A binder for this site on Immunity protein 10, from Bacteroidota, had to satisfy two kinds of chemistry at once. The strands and loops of the surface were crowded with aspartate and glutamate, whose carboxylates are costly to remove from water without a polar partner. Between them lay aromatic and aliphatic side chains, which generally prefer nonpolar cover. All structures and binding effects described here were predicted by computation, and none was measured.

The target sequence was: MYKVAFKAKFAYASKEEDEEYFMVGLSEDEFDYEKYILFQKSYDKEESEDIFIECNGDQCINCCTHISISNTTMILHIEESEISIDIEHVILPENFINYLMQIFGDILQVKD

The starting design, a minibinder of 63 residues, was: MLTREERIERALARIRAIQARPSRLGRKPSAAYFYEGDDPNGELTRAGRRRLAFLLRFFARER

Structure prediction before any mutation:
């Protein structure tokens, strides 16, 4: 089992209209891309609804079986891996949860 | 200070390096997901352009 854990310092969420996709992410740093996670999903009706995930340089598509988010932690189960990200001290942008829901739909659990 | 061209070249090199190795997370997208014609020297697909834009956004935080 592959396990990833880091403390996020930065969060981003956007709806990118030029290429028609949602983008949500968390990172430990601004420059090195060593500890981060990125989610992308197209909202173009003519395109597949593939969910792209990249974490610390490792990629997969349609691989997430469970995702939850609380005030302190985001947890993902990805086939043979577990990703745990501390978000206690990061400021989430306004649409972070909304866009995360647009990407993951019903498998996202928002916990109090 | 890096020029925009140098930042693009670094971002593309990073994408190619990630694509060249197996993923520890599971099923990795094929090269055709990011490159037209399954050619890493060719044009980027929409997914490839989305990945490039992500990398440039981090490096382009300040102008």
């Amino acid at each position: 089992m592959y396990k990833v854990a880091f403390k996020a310092k930065f969060a981003y969420a956007s709806k990118e209209e030029d290429e028609e996709y949602f983008m949500v992410g968390l990172s430990e740093d601004e420059f090195d891309y060593e500890k981060y996670i990125l989610f992308q999903k197209s909202y173009d009706k003519e395109e597949s609804e593939d969910i792209f995930i990249e974490c610390n340089g490792d990629q997969c598509i349609n691989c997430c079986t469970h995702i939850s988010i609380s005030n302190t932690t985001m947890i993902l189960h990805i086939e043979e891996s577990e990703i745990s990200i501390d978000i206690e001290h990061v400021i989430l942008p306004e649409n972070f949860i909304n866009y995360l829901m647009q990407i993951f739909g019903d498998i996202l659990q928002v916990k109090d | 200070m890096l020029t925009r061209e140098e930042r693009i070249e670094r971002a593309l090199a990073r994408i190619r390096a990630i694509q060249a190795r197996p993923s520890r997370l599971g099923r990795k997208p094929s090269a055709a997901y990011f490159y037209e014609g399954d050619d890493p020297n060719g044009e980027l697909t929409r997914a490839g352009r989305r990945r490039l834009a992500f990398l440039l956004r981090f490096f382009a935080r300040e102008r």

Two helices and their adjoining loops formed the binder's side of the interface. Each variant was made from the best design so far, termed the baseline, and compared with it.

The first variant changed A to P at position 60, in the binder's C-terminal loop, where alanine had no lasting contact with the target. Predicted binding was essentially unchanged, and the edit was not kept. Proline found no partner either, so its restriction of the backbone apparently mattered little in this setting.

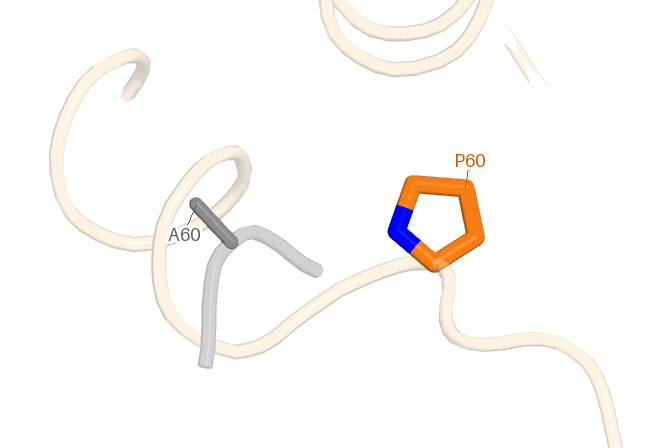
The edit of A to P at position 60, with the old binder overlaid on the new pose and no target residue near enough to draw; close-ups show old side chains in gray, new ones in orange and target residues in blue. Here and below, any dashes link polar atoms that lie close in one sampled model; only those that persist from model to model count as bonds in the text.

In the second helix, R to Y at position 46 replaced an arginine that formed salt bridges with the target's E19, E20, D44 and E47 and hydrogen-bonded to the E19 backbone. The edit was computed to be unfavorable. Tyrosine hydrogen-bonded to the target's S42 and the backbone of E19 and E20, but the salt bridges were gone, as was that between the binder's R50 and E47. Neutral hydrogen bonds were probably a poor substitute for positive charge among so many carboxylates.

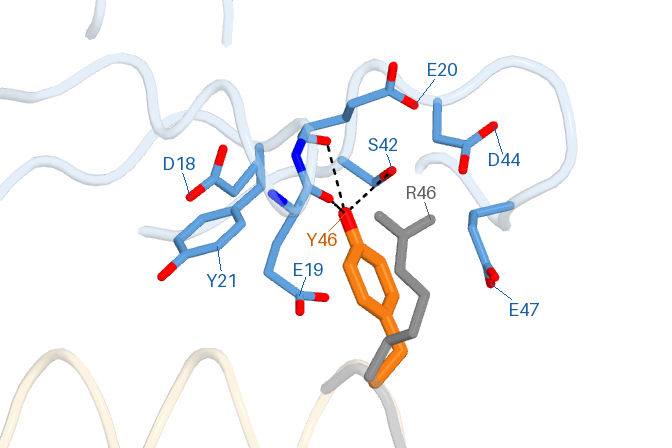
The edit of R to Y at position 46, with target residues E19, E20, S42, D44 and E47.

The edit of F to Y at position 34 added a hydroxyl to a loop residue that rested against the target's F52 and Q59. This variant ranked level with the baseline and was set aside. Tyrosine gave up that packing for a hydrogen bond to Q59, while the binder's P29 reached F52, so gains and losses may have balanced.

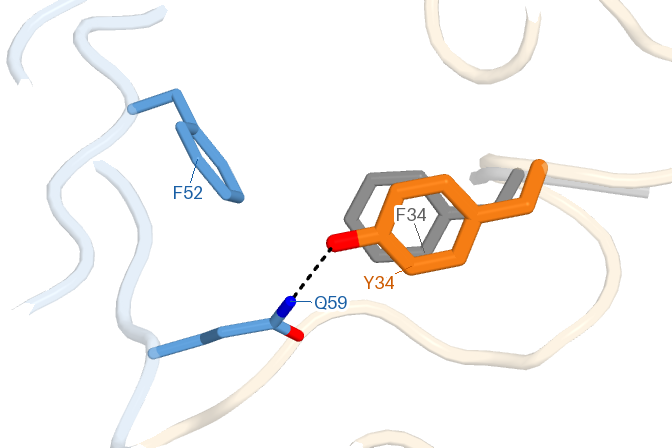
The edit of F to Y at position 34, with target residues F52 and Q59.

Next came F to L at position 54, where a ring from the second helix lay against the target's Y12, M23, Y33 and L38. Computed binding went down. Leucine touched only M23 and Q40, which suggested that a smaller aliphatic group could not cover this largely nonpolar patch.

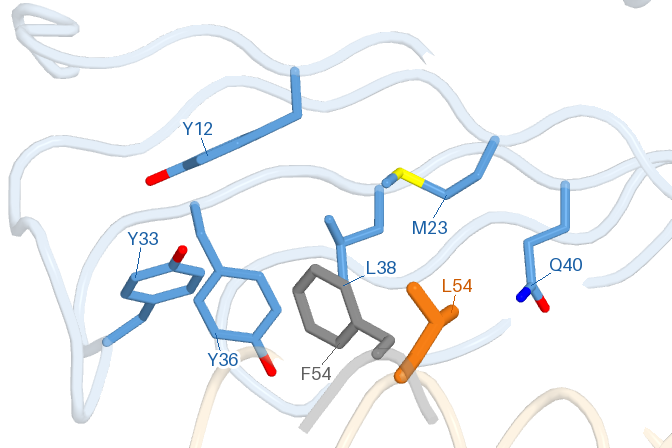
The edit of F to L at position 54, with target residues Y12, M23, Y33, L38 and Q40.

The arginine paired with the target's E19, E20, D44 and E47 was replaced again, by R to P at position 46. Predicted binding was weaker. Proline merely leaned on E47, and the binder's R50 lost its hydrogen bond to the E19 backbone. Proline can disturb a helix, but loss of charge was the likely cause it shared with tyrosine.

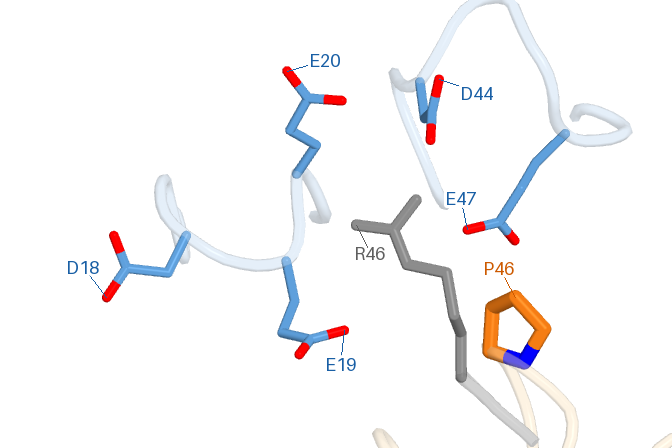
The edit of R to P at position 46, with target residues E19, E20, D44 and E47.

One variant combined P to L at position 29 with R to Y at position 49. The loop proline had lain on the target's Q59, C60 and I61, and the helical arginine had formed a salt bridge with E19. The pair ranked lower. Leucine kept Q59 and I61 and exchanged C60 for F52, whereas tyrosine made no stable contact. The lost salt bridge or a looser loop could have been responsible, but the effects were not separable.

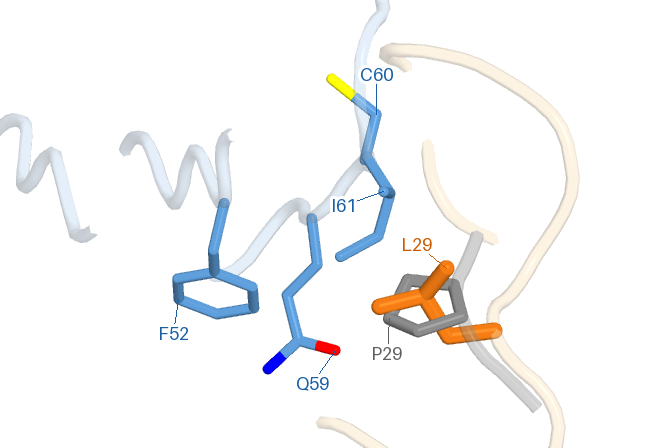
The edit of P to L at position 29, with target residues F52, Q59, C60 and I61.

Another paired R to W at position 50 with R to P at position 61. In the second helix, R50 had bonded to the target's E19 backbone, touched Y21 and paired with E47; in the tail, R61 had paired with E30. Together the edits were computed to be unfavorable. Tryptophan lay against E19 and Y21 and proline against F31, but both salt bridges disappeared, along with that from the binder's R57 to E16. The new packing seemingly could not repay the lost charge pairing.

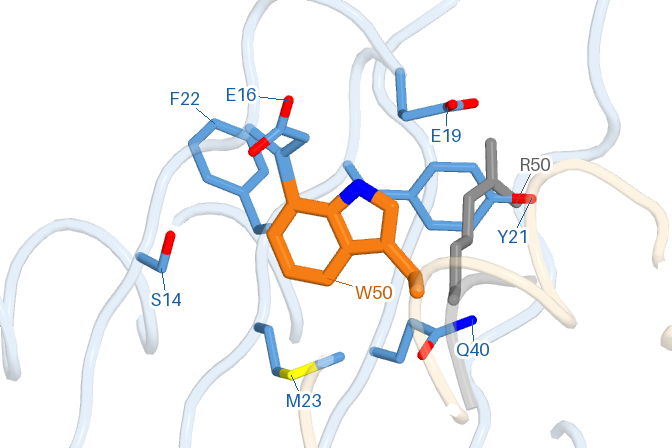
The edit of R to W at position 50, with target residues E16, E19 and Y21.

The edits R to Y at position 21 and F to M at position 58 altered separate loops. The arginine had engaged the target's G57 backbone and D58 carboxylate, and the phenylalanine had rested on its Y12 and Y33. Computed binding fell. Methionine preserved those ring contacts and added Y36, while tyrosine had no persistent partner. The contacts pointed toward position 21 as the cause, although neither edit was tested alone.

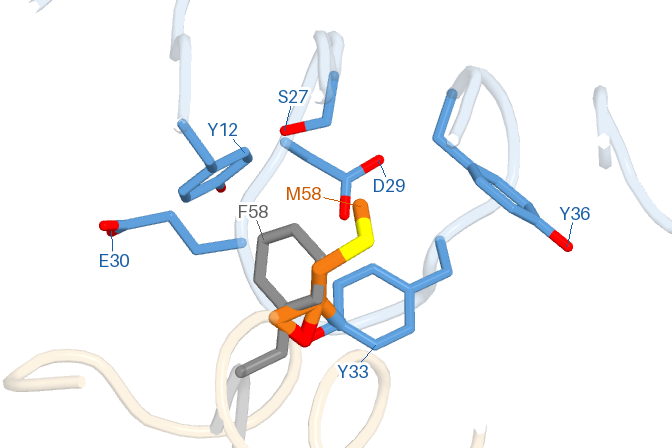
The edit of F to M at position 58, with target residues Y12, Y33 and Y36.

In the first helix, I to M at position 15 changed a residue with no regular contact with the target. Predicted binding was stronger, and this variant became the baseline. Methionine made no such contact either. Elsewhere, the binder's P29 reached the target's F52, F58 and F59 engaged D32, and R61 lost its salt bridge to E30. An indirect adjustment of the binder's fit was possible, but the contacts did not explain the gain.

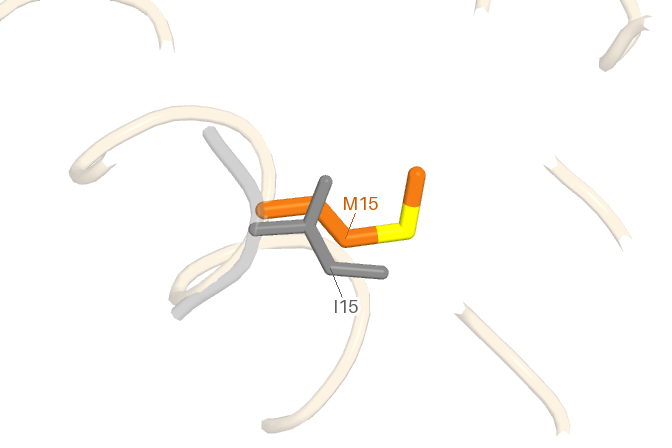
The edit of I to M at position 15, with no target residue near enough to draw.

The conservative edit of R to K at position 27 concerned a loop residue that only grazed the target's Q59, C60 and I61. The ranking hardly moved, and arginine was retained. Lysine formed a main-chain hydrogen bond with I61, an interaction that needs no particular side chain.

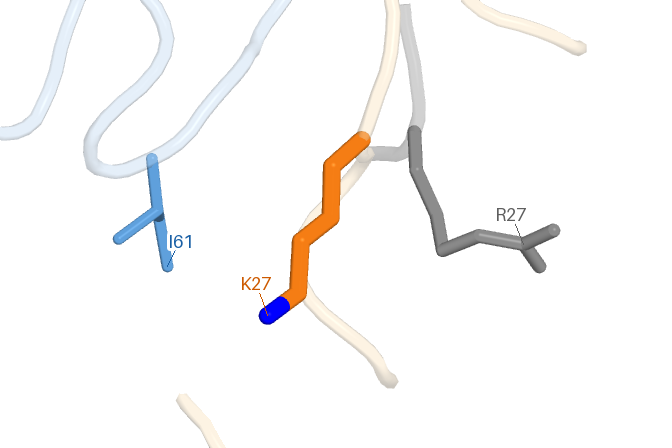
The edit of R to K at position 27, with target residue I61.

The following variant joined Y to F at position 33 with R to N at position 46. The binder's loop tyrosine had rested on the target's I61, and the arginine had spanned the acidic cluster of E19, E20, D44 and E47. It ranked lower. Phenylalanine only brushed D50 and F52, and asparagine engaged E47 alone. This agreed with a need for charge at position 46, though the lost I61 contact may also have contributed.

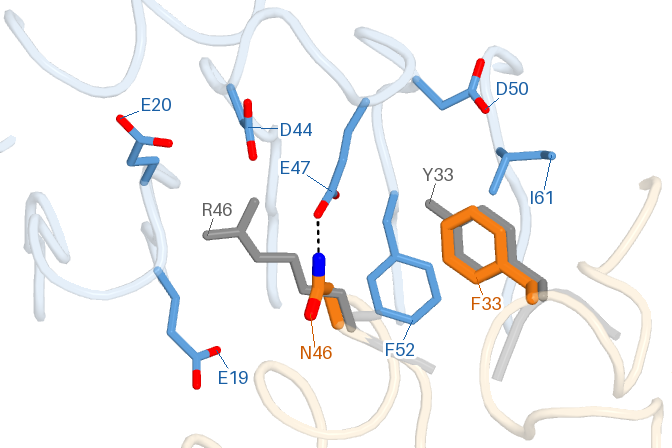
The edits of Y to F at position 33 and R to N at position 46, with target residues E19, E20, D44, E47, D50, F52 and I61.

The edits L to Q at position 55, in the second helix, and A to P at position 60, in the tail, replaced residues that had no consistent target partner. Computed binding went up, and both were carried forward. Glutamine settled against the target's Y33 and proline against E30, while the backbones of the binder's R50 and F58 hydrogen-bonded to Q40 and Y12, respectively. The region may have seated more closely. Proline alone had been neutral on an earlier baseline, but glutamine was never isolated, so the credit belonged to the pair.

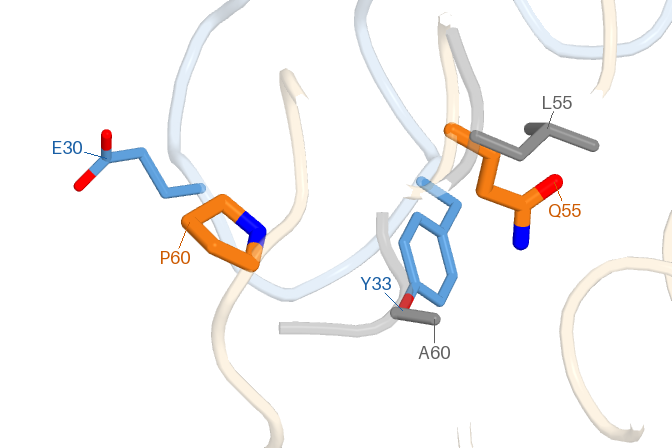
The edits of L to Q at position 55 and A to P at position 60, with the old binder overlaid on the new pose and target residues E30 and Y33.

Also in the tail, F to K at position 59 removed a ring that by then lay against the target's S27, E30, Y33 and Y36. The edit was computed to be favorable and entered the baseline. Lysine formed a salt bridge and a main-chain hydrogen bond with E30, and lay along E30 and F31. The binder's R57 also gained contacts with S14 and M23, although F58 left Y12. A flexible cation probably suited this acidic loop better than a second consecutive aromatic residue.

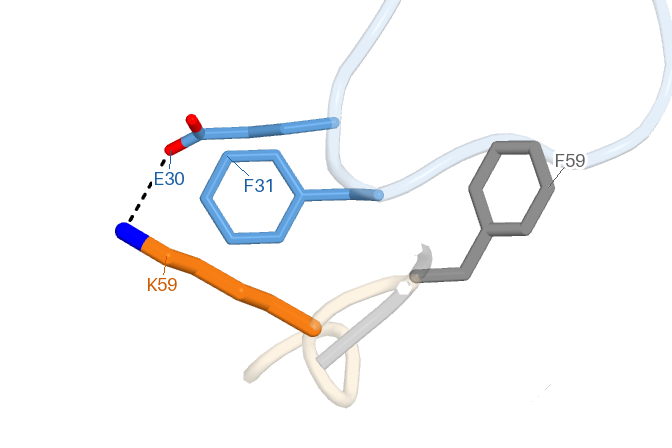
The edit of F to K at position 59, with the old binder overlaid on the new pose and target residues E30 and F31.

On this baseline, F to V at position 54 replaced a ring that now contacted the target's Y36 and L38. Predicted binding weakened. Valine reached only L38, and the binder's F58 slipped away from S27 and E30 while regaining Y12. As with leucine, insufficient nonpolar bulk was a likely reason, and β-branched valine is also less suited to helices.

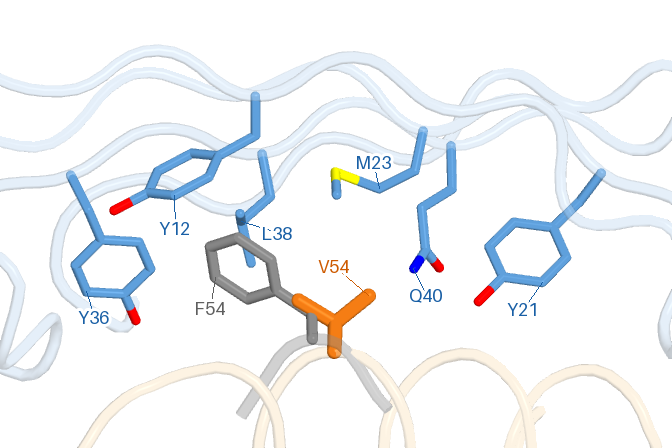
The edit of F to V at position 54, with target residues Y36 and L38.

The same ring, with its contacts to the target's Y36 and L38, was exchanged for a carboxylate by F to E at position 54. The variant ranked lower. Glutamate hydrogen-bonded to the target's Y21 and Y33 and touched M23, but sat close to the like charge of E16. Repulsion probably added to the loss of aromatic packing common to all the replacements here.

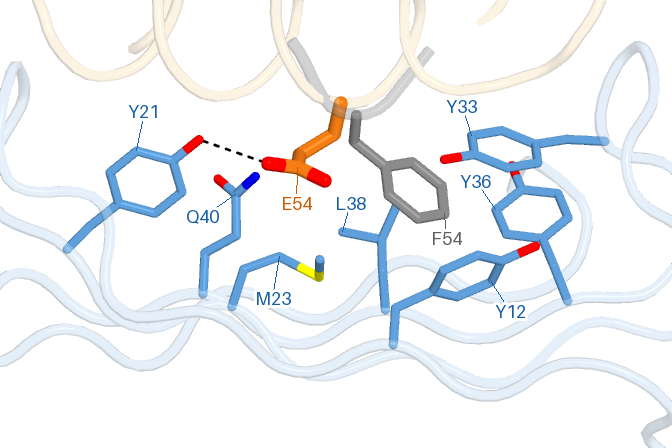
The edit of F to E at position 54, with target residues Y21, M23, Y33, Y36 and L38.

The edit of R to Q at position 50 neutralized a side chain that paired with the target's E47, hydrogen-bonded to the E19 backbone and lay on E19 and Y21. Computed binding dropped. Glutamine kept the packing but neither polar interaction, much as tryptophan had. Because this edit stood alone, it gave firmer grounds to infer that arginine's charge and hydrogen bonding mattered here.

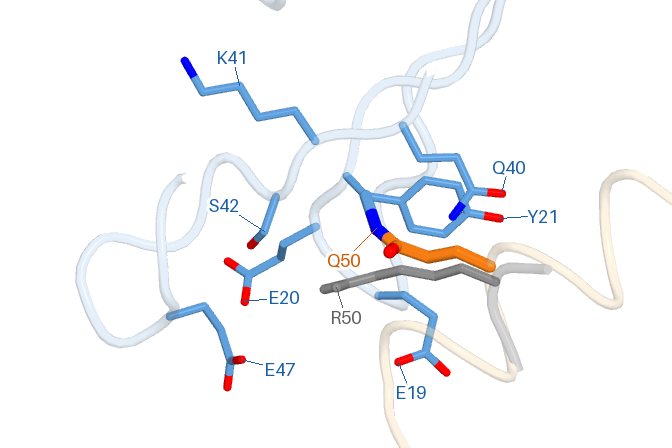
The edit of R to Q at position 50, with target residues E19, Y21 and E47.

With R to N at position 27, the residue replaced was one whose main chain now hydrogen-bonded to the target's I61. Predicted binding stayed about the same, and the baseline stood. Asparagine preserved the bond and added another from its side chain to the I61 backbone, perhaps gaining little over hydrogen bonding with water.

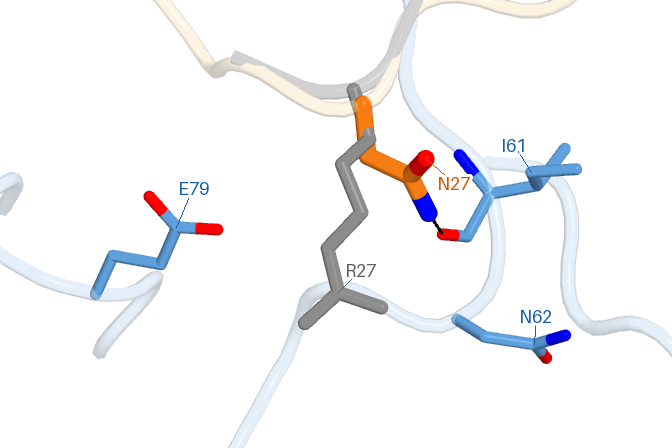
The edit of R to N at position 27, with target residues I61, N62 and E79.

The edit of R to K at position 27 was then repeated, this time starting from an arginine with that main-chain bond to the target's I61. It was again computed to be neutral and was not adopted. Lysine now only skimmed Q59, C60 and I61. The bond had thus come and gone without shifting the ranking, which suggested that it was marginal.

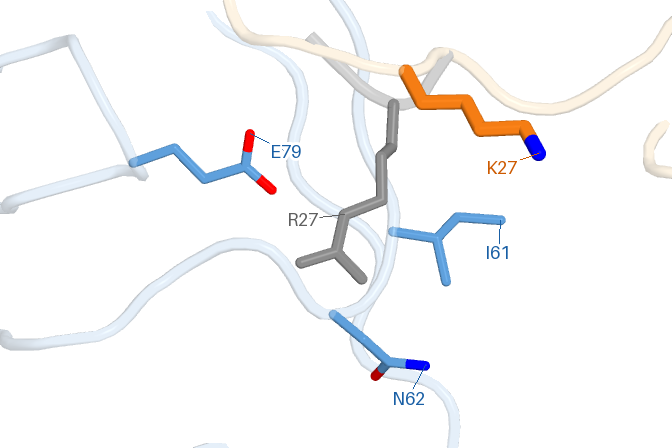
The repeated edit of R to K at position 27, with target residues I61, N62 and E79.

Near the C-terminus, R to N at position 61 removed an arginine that paired with the target's D29 and rested on F31. The variant ranked alongside the baseline, which was kept. Asparagine made only fleeting contact with the target's F31, D32 and Y33. A salt bridge on a presumably mobile, solvated tail may have been worth little.

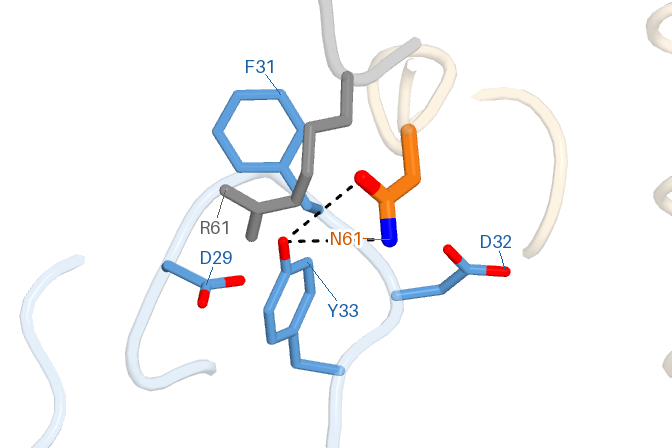
The edit of R to N at position 61, with target residues D29, F31, D32 and Y33.

The best design overall therefore carried I to M at position 15, L to Q at position 55, F to K at position 59 and A to P at position 60. It ranked far higher than the starting design, and its interface was predicted with confidence.

Its sequence was: MLTREERIERALARMRAIQARPSRLGRKPSAAYFYEGDDPNGELTRAGRRRLAFQLRFKPRER

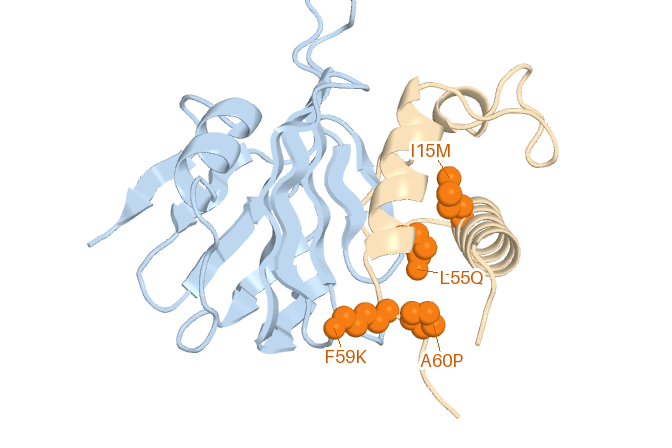
The whole final complex, with the target in pale blue, the binder in pale orange and the side chains that differ from the start as orange spheres.

Taken together, the predictions favored positive charge placed against particular acidic groups. The binder's R46 and R50 held the target's cluster around E19 and E47, and lysine was preferred to phenylalanine at position 59, beside E30. Position 54 called for a large aromatic side chain over the patch around the target's L38. Methionine at position 15 and the pairing of Q55 with P60 were also favored, for less certain reasons.

Other binder residues carried the modelled interface without being edited singly. R21, R24, R49, R51 and R57 supplied further polar contacts, I18, L25, P29 and Y33 covered the target's stretch from G57 to I61, and F58 lay against its Y33 and Y36. Positions 27, 34 and 61 tolerated the single edits tried. The predictions argued against removing charge at positions 46 and 50, even in exchange for new packing or hydrogen bonds, and against shrinking the side chain at position 54 or placing a carboxylate there.